User: The target is the ribosome-associated translation inhibitor RaiA, from Bacteria candidate phyla.

Target sequence: MQIHIKGTNLELTDAIKNYAHEKISSLEKFYDGVLIARVEVGVTTKHHQKGNIFRAEANLEVPQKYNLRAEAEKEDLYMAINEVKDDLQRQIKKFKEKKRGNFKF

Starting minibinder: MSEMEILEEIKGAIESRLSTLFSYEFQYIQQMRGGGGEPDPEIMAAFSQAMFPLIKFLTAVEDRMLELEEEQ

Predicted starting complex, target first:
């Protein structure tokens, strides 16, 4: 899987890149057919009671024009990345179940 | 304590530490850029040296938790 990471209003430190890379690459354990993962991370300046809001988004390109996408906003960047990974993991499991023809009678 | 309960506790501790380090790194960068300067490369390397092993360890903990779930 090729992983591309982009920052918006947020400096991409080596630590942020490493964390996002480790979390998104872990999805290969559930499905090894992902070709490209495009990750975007960012921050929005808040006023008064909320502090900063961190956003993560990821788009997974799989064969035959099928794409999986997730996004999350959290008060902590690593939490946003974790939620995106968990969402994509759930989507991958559903994608694999359809390919196996999982029917209940 | 079961192995899964121990792993959940370790995972939570690592996640808390990473969250704290991300917050400190973010604040440091904001302070340096806000003063018209640049972050010191040695300080940025220190953040990476602190965080990278924790990220690797978290991955290993999560892998073990997945193995335990699949054994059930």
């Amino acid at each position: 899987m090729q992983i591309h990471i982009k920052g918006t209003n947020l400096e991409l430190t080596d630590a942020i890149k490493n964390y996002a890379h480790e979390k998104i690459s872990s999805l290969e354990k559930f499905y090894d057919g992902v070709l490209i993962a495009r990750v975007e991370v960012g921050v929005t300046t808040k006023h008064h009671q909320k502090g900063n809001i961190f956003r993560a988004e990821a788009n997974l390109e799989v064969p035959q024009k099928y794409n999986l996408r997730a996004e999350a906003e959290k008060e902590d960047l690593y939490m946003a990345i974790n939620e995106v990974k968990d969402d994509l993991q759930r989507q991958i499991k559903k994608f694999k179940e359809k390919k196996r023809g999982n029917f209940k009678f | 304590m079961s192995e899964m309960e121990i792993l959940e506790e370790i995972k939570g501790a690592i996640e808390s530490r990473l969250s704290t380090l991300f917050s400190y790194e973010f604040q440091y960068i904001q302070q340096m850029r806000g003063g018209g300067g640049e972050p010191d490369p040695e300080i940025m390397a220190a953040f990476s040296q602190a965080m990278f092993p924790l990220i690797k360890f978290l991955t290993a903990v999560e892998d073990r938790m997945l193995e335990l779930e699949e054994e059930q």

Model: Every structure and outcome here is a computed estimate, and none has been measured.

User: How would binding shift if the binder took on Glu15 to Pro and Ser19 to Ala?

Model: It is predicted to weaken sharply. Both sit in the binder's first helix. Ala19 still touches target Asp76 but lacks serine's hydroxyl, so their hydrogen bond disappears. Position 15 only grazes target Asn82 either way, but proline may disrupt the helix. The starting design remains the incumbent.

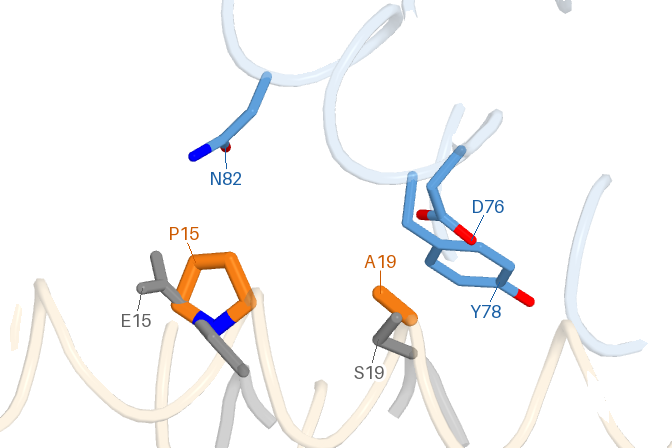
Ser19 to Ala and Glu15 to Pro near target Asp76, Tyr78 and Asn82, with old side chains gray, new ones orange and target residues blue. Here and below, any dashes link polar atoms that lie close in one sampled model; a bond that most other predictions lack is treated as absent in the text.

User: Is Leu18 to Lys with Arg33 to Lys predicted to improve on the incumbent?

Model: No, it is a predicted setback. Lys33 preserves the salt bridge to target Glu11, and Lys18 still lies against target Tyr19. However, a charge may suit that aromatic surface less than leucine does, and binder Phe22 loses its packing on target Ile16.

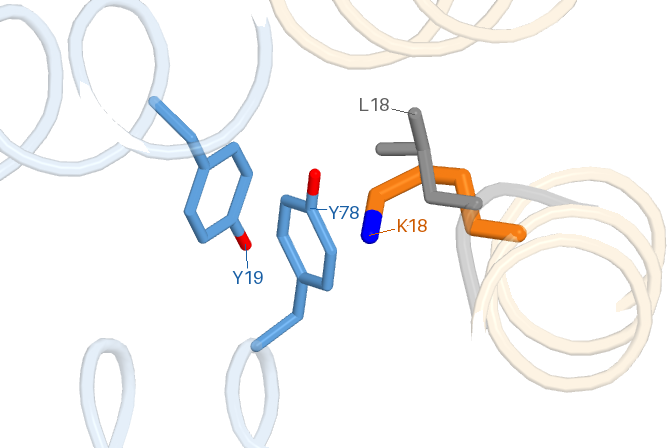
Leu18 to Lys beside target Tyr19 and Tyr78.

User: Assume Gly37 to Glu and Pro39 to Lys are introduced. Is binding predicted to drop?

Model: No, it is predicted to rise, and this becomes the incumbent. Neither original loop residue holds a steady target contact, nor does Glu37. Lys39, though, packs against target Glu11 and takes over the salt bridge from binder Arg33. That closer pairing plausibly helps, although the edits are not separated.

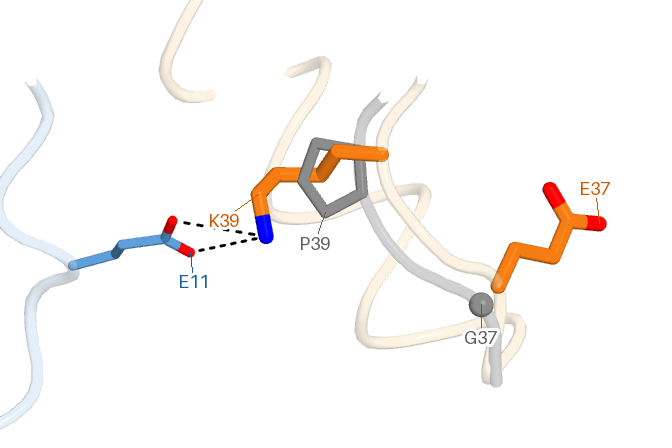
Pro39 to Lys and Gly37 to Glu, with target Glu11.

User: Is Leu18 to Phe with Ile29 to Asn expected to keep, gain or lose binding?

Model: It is likely to lose a great deal. Phe18 meets target Tyr19 and Tyr78 as leucine does, and position 29 stays peripheral. Nearby, binder Glu25 loses its hydrogen bond to target Thr13, and Lys39 its packing on target Glu11. The bulkier ring or asparagine's poor helix propensity may shift the first helix.

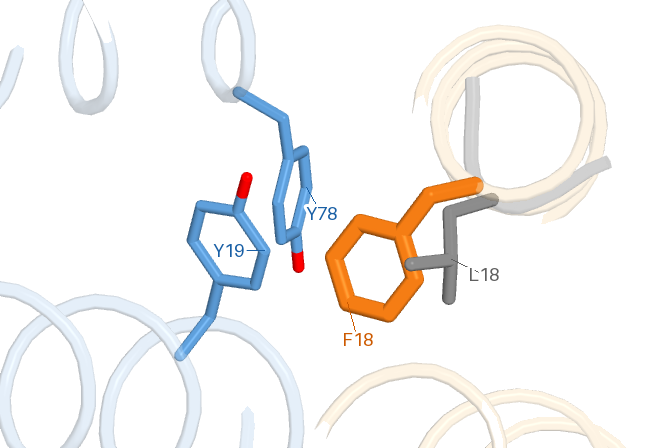
Leu18 to Phe beside target Tyr19 and Tyr78.

User: Suppose we swap in Phe22 to Tyr and Glu62 to Asp. Is that an upgrade?

Model: No, the prediction is a large downgrade. Tyr22 keeps phenylalanine's contacts with target Ile16, Phe54, Leu77 and Tyr78, and the shorter Asp62, in the second helix, still pairs with target Lys23. A hydroxyl may be unwelcome in that hydrophobic pocket. Binder Glu25 also loses its hydrogen bond, and binder Phe26 leaves target Leu10.

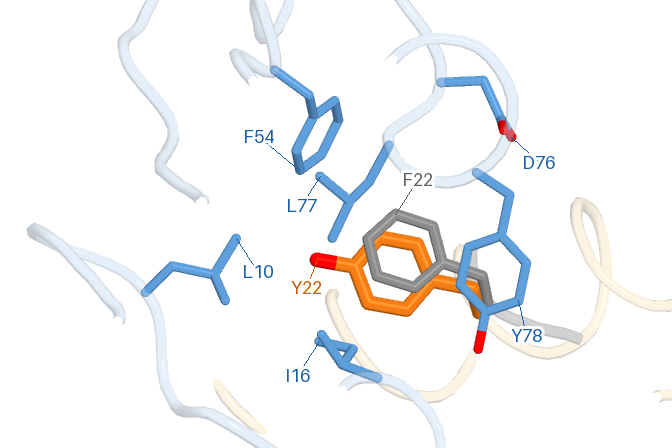
Phe22 to Tyr amid target Leu10, Ile16, Phe54, Asp76, Leu77 and Tyr78.

User: Should Phe26 to Tyr and Glu62 to Gln be carried forward?

Model: No, they are predicted to undermine binding. Tyr26 retains the contacts with target Leu10, Val43, Asn52 and Phe54, but brings a polar group to a mostly nonpolar patch. Neutral Gln62 reduces the salt bridge with target Lys23 to a hydrogen bond. Either could be costly.

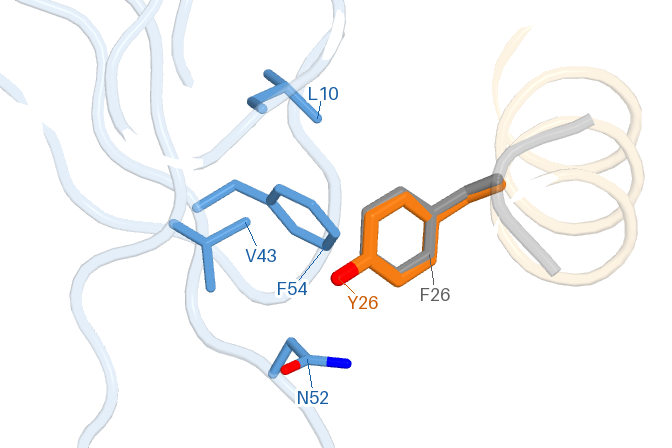
Phe26 to Tyr against target Leu10, Val43, Asn52 and Phe54.

User: What happens to binding with Phe26 to Asn and Leu66 to Met?

Model: It probably weakens greatly. Small, polar Asn26 loses target Leu10 and Val43 and only brushes Asn52 and Phe54. Met66 covers target Lys29 and Phe30 just as leucine does, so the missing ring is the likelier cause.

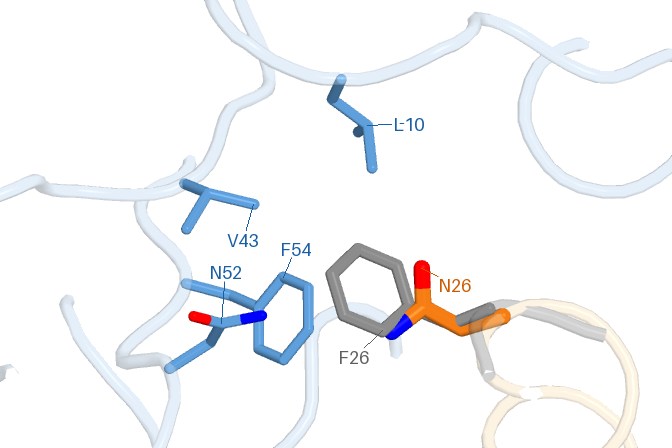
Phe26 to Asn near target Leu10, Val43, Asn52 and Phe54.

User: Would Lys39 to Pro with Met51 to Phe beat the incumbent?

Model: No, it is predicted to fall behind. Phe51, in the second helix, adds target Tyr78 to methionine's contact with target Ala15. But Pro39 lets go of target Glu11, leaving that salt bridge to Arg33 again, and binder Glu25 and Thr59 lose hydrogen bonds to target Thr13 and Glu22. This fits a useful role for Lys39 without isolating it.

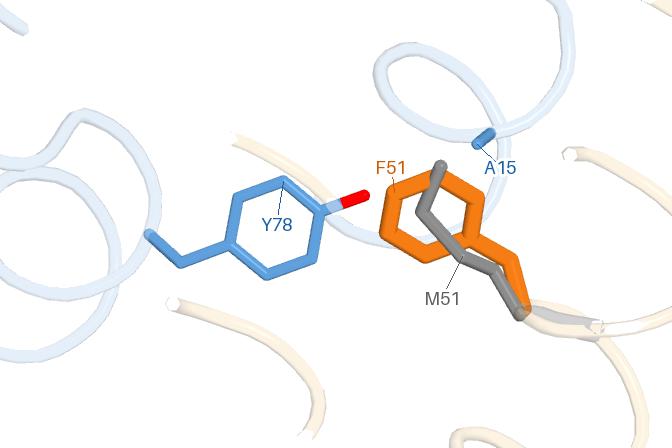
Met51 to Phe beside target Ala15 and Tyr78.

User: With Glu25 to Gln and Phe52 to Glu, does predicted binding fall?

Model: Yes, steeply. Gln25 still rests on target Thr13 but no longer hydrogen-bonds to it. Phe52 covers target Asp14, Ala15 and Asn18, whereas Glu52 scarcely reaches Asn18 and puts a negative charge near the acidic Asp14. Both changes could contribute.

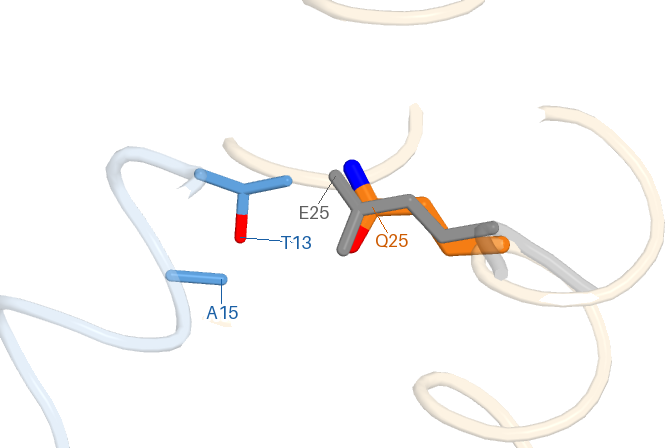
Glu25 to Gln near target Thr13 and Ala15.

User: Do Leu18 to Asn and Arg33 to His keep, gain or lose binding?

Model: They are expected to lose binding. Asn18 holds on to target Tyr78 but gives up Tyr19, suggesting that a short polar side chain cannot span both rings. His33 drops only arginine's faint contact with target Asn9, though binder Lys39 also stops packing on target Glu11.

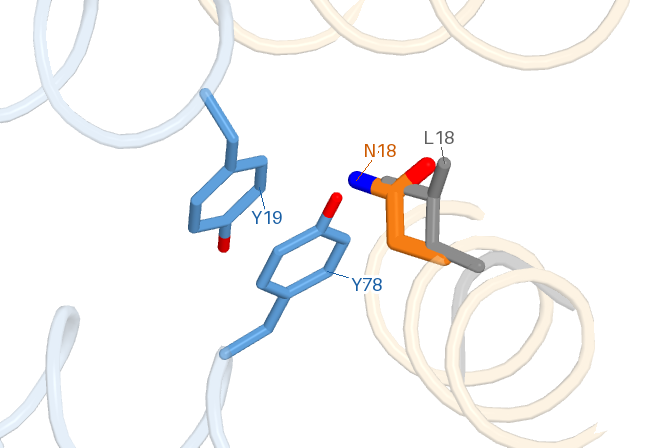
Leu18 to Asn beside target Tyr19 and Tyr78.

User: Would Leu18 to Trp together with Phe26 to Trp be an upgrade?

Model: No, it is a computed downgrade. Trp18 still touches both target tyrosines, but Trp26 loses target Phe54, and binder Phe22 loses target Tyr78. Binder Glu15 and Ser19 move against Tyr78 instead, as though the larger rings reseat the helix.

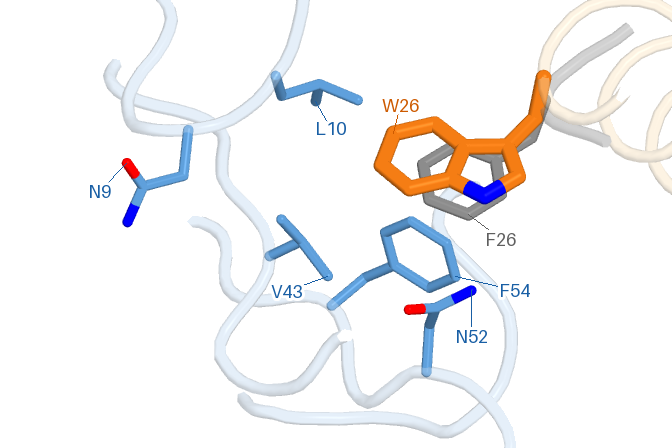
Phe26 to Trp among target Asn9, Leu10, Val43, Asn52 and Phe54.

User: Are Phe52 to Leu and Glu62 to Lys worth adopting?

Model: No, predicted binding suffers badly. Leu52 keeps target Asn18 but releases Asp14 and Ala15, which binder Ser48 and Ile55 respectively pick up. Lys62 replaces the salt bridge to target Lys23 with two positive charges close together, and that repulsion is the stronger suspect.

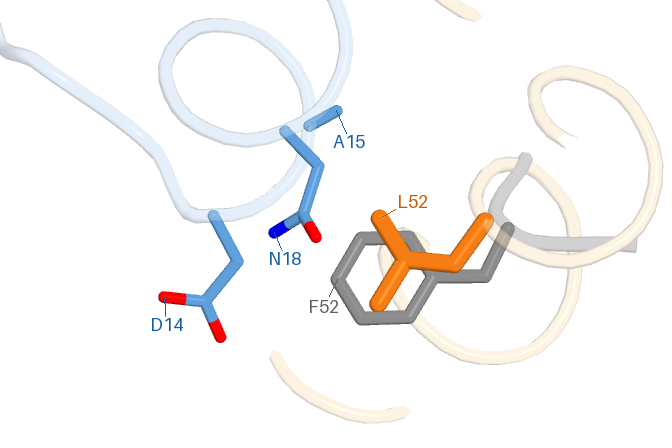
Phe52 to Leu near target Asp14, Ala15 and Asn18.

User: How does binding respond to Glu15 to Lys and Arg33 to Leu?

Model: It likely weakens. Position 15 skims target Asn82 before and after, and Leu33 loses only a glancing contact with target Asn9. Binder Leu58 even gains packing on target Tyr19, so the contacts do not explain this result.

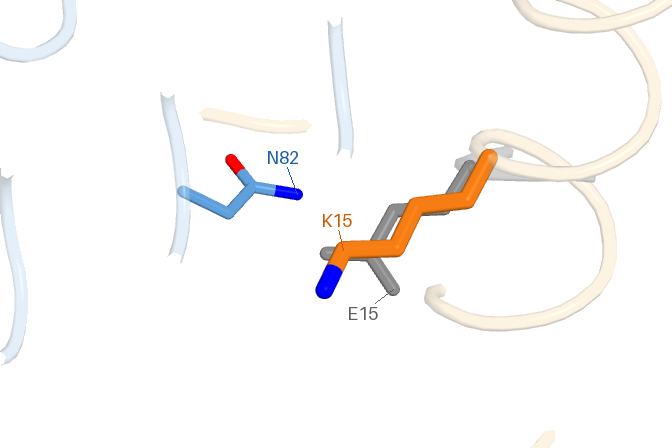
Glu15 to Lys near target Asn82.

User: Is Ser48 to Arg with Leu58 to Val an improvement on the incumbent?

Model: No, the two designs are predicted to be roughly equal, so the incumbent stays. In the second helix, Arg48 turns a light touch on target Asp14 into packing and a salt bridge. Shorter Val58 withdraws from its faint contacts with target Tyr19 and Lys23, and binder Thr59 loses its hydrogen bond to target Glu22. Gains and losses may cancel.

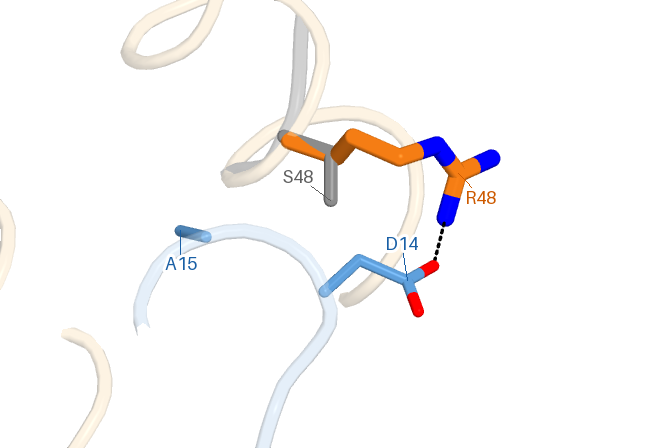
Ser48 to Arg beside target Asp14 and Ala15.

User: Assume Leu18 to Tyr and Lys39 to Tyr go in. Is binding expected to drop?

Model: Yes, by a wide margin. Tyr18 keeps both target tyrosines and adds a hydrogen bond to the backbone of target Ala15, but binder Phe22 loses target Tyr78. Tyr39 packs on target Glu11 without the charge for a salt bridge. The new hydrogen bond apparently cannot compensate.

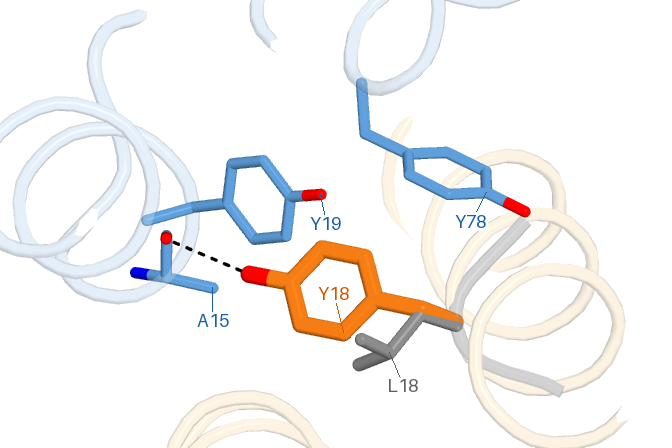
Leu18 to Tyr with target Ala15, Tyr19 and Tyr78.

User: Would Phe22 to Tyr with Met44 to Glu keep, gain or lose binding?

Model: It is predicted to lose heavily. Here Tyr22 retains target Ile16 and Tyr78 but loses Phe54 and Leu77, while Glu44 gives up methionine's slight contact with target Thr13. Binder Glu25 again loses its hydrogen bond. Both steps containing Tyr22 fare very poorly, which points toward the hydroxyl, though neither tests it alone.

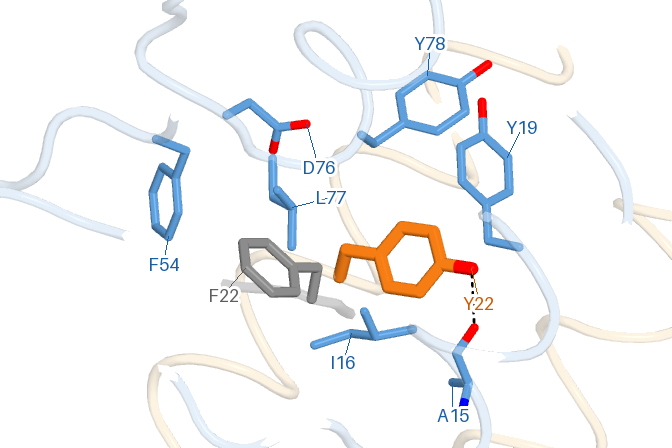
Phe22 to Tyr amid target Ala15, Ile16, Tyr19, Phe54, Asp76, Leu77 and Tyr78.

User: Suppose we make Gln31 to Ala and Phe52 to Leu. Is that an upgrade?

Model: Yes, a predicted upgrade, and the new incumbent. Position 31 has no steady target contact either way, though alanine may stabilize the first helix. Leu52 again keeps only target Asn18, while binder Ile55 gains target Ala15 and Leu58 settles on target Tyr19. The smaller side chain may let the second helix sit closer. This also suggests that Lys62 drove the earlier loss involving Leu52.

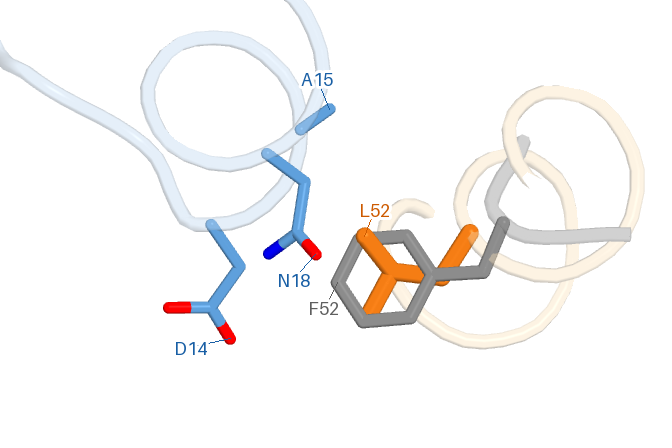
Phe52 to Leu near target Asp14, Ala15 and Asn18.

User: Should Tyr24 to Leu and Gln27 to Arg be included?

Model: They look optional, since predicted binding is about the same, and they are left out. Neither first-helix position steadily touches the target before or after. Binder Leu58 loses target Tyr19 with no evident cost.

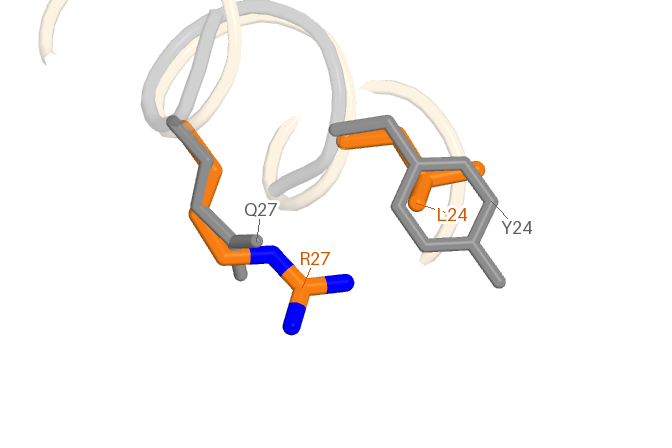
Tyr24 to Leu and Gln27 to Arg, with no target residue close enough to draw.

User: How would binding shift with Gly12 to Ala and Glu42 to Arg?

Model: It would probably stay about level, so the incumbent stands. Position 12 in the first helix and position 42 in the second make no lasting target contact with either side chain, which may explain why even a charge reversal is tolerated.

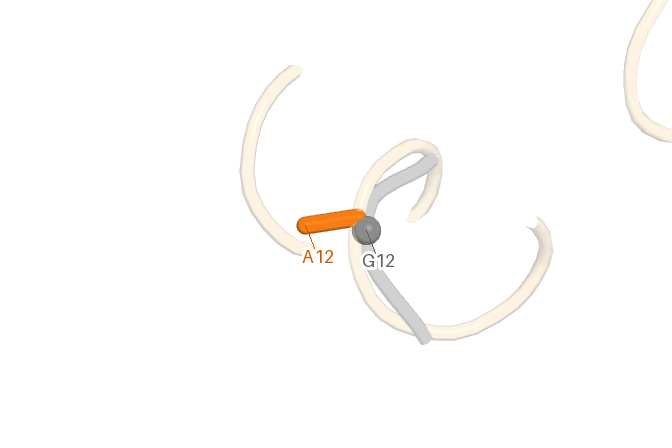
Gly12 to Ala, with no target residue close enough to draw.

User: Which design comes out best overall?

Model: The one carrying Gln31 to Ala, Gly37 to Glu, Pro39 to Lys and Phe52 to Leu. It is predicted to bind better than the start, with a confidently modelled interface.

Final sequence: MSEMEILEEIKGAIESRLSTLFSYEFQYIQAMRGGGEEKDPEIMAAFSQAMLPLIKFLTAVEDRMLELEEEQ

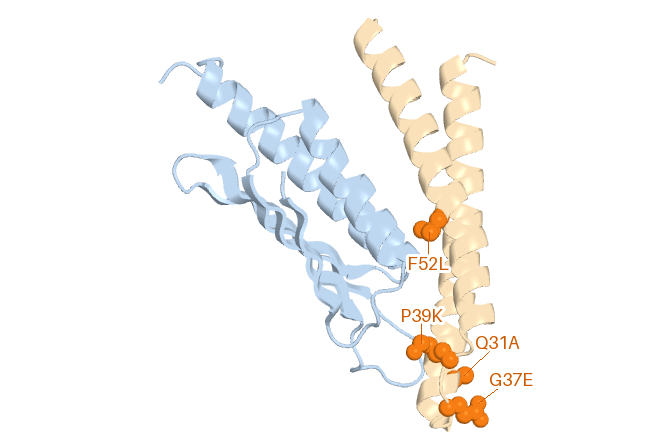
The final complex, with the target pale blue, the binder pale orange and side chains that differ from the start as orange spheres.

User: What does this target want from a binder?

Model: With the caution that every edit comes in a pair, the predictions favor a closely fitted hydrophobic core. On the first helix, that means Leu18 against target Tyr19 and Tyr78, Phe22 against target Ile16, Phe54 and Leu77, and Phe26 against target Leu10, Val43, Asn52 and Phe54. On the second, aliphatic Met51, Leu52 and Ile55 cover the target helix around Ala15 and Asn18, while Leu66 meets target Phe30.

Around that core, they favor complementary polar groups: binder Ser19 with target Asp76, Glu25 with target Thr13, Lys39 with target Glu11, and Glu62 and Asp63 with target Lys23 and Lys29. Binder positions 12, 24, 27 and 42 appear tolerant.

The predictions argue against larger or more polar side chains at binder positions 18, 22 and 26, proline within the first helix, an acid at 52 and a positive charge at 62. An added contact is no guarantee of better predicted binding, especially when it displaces an existing one.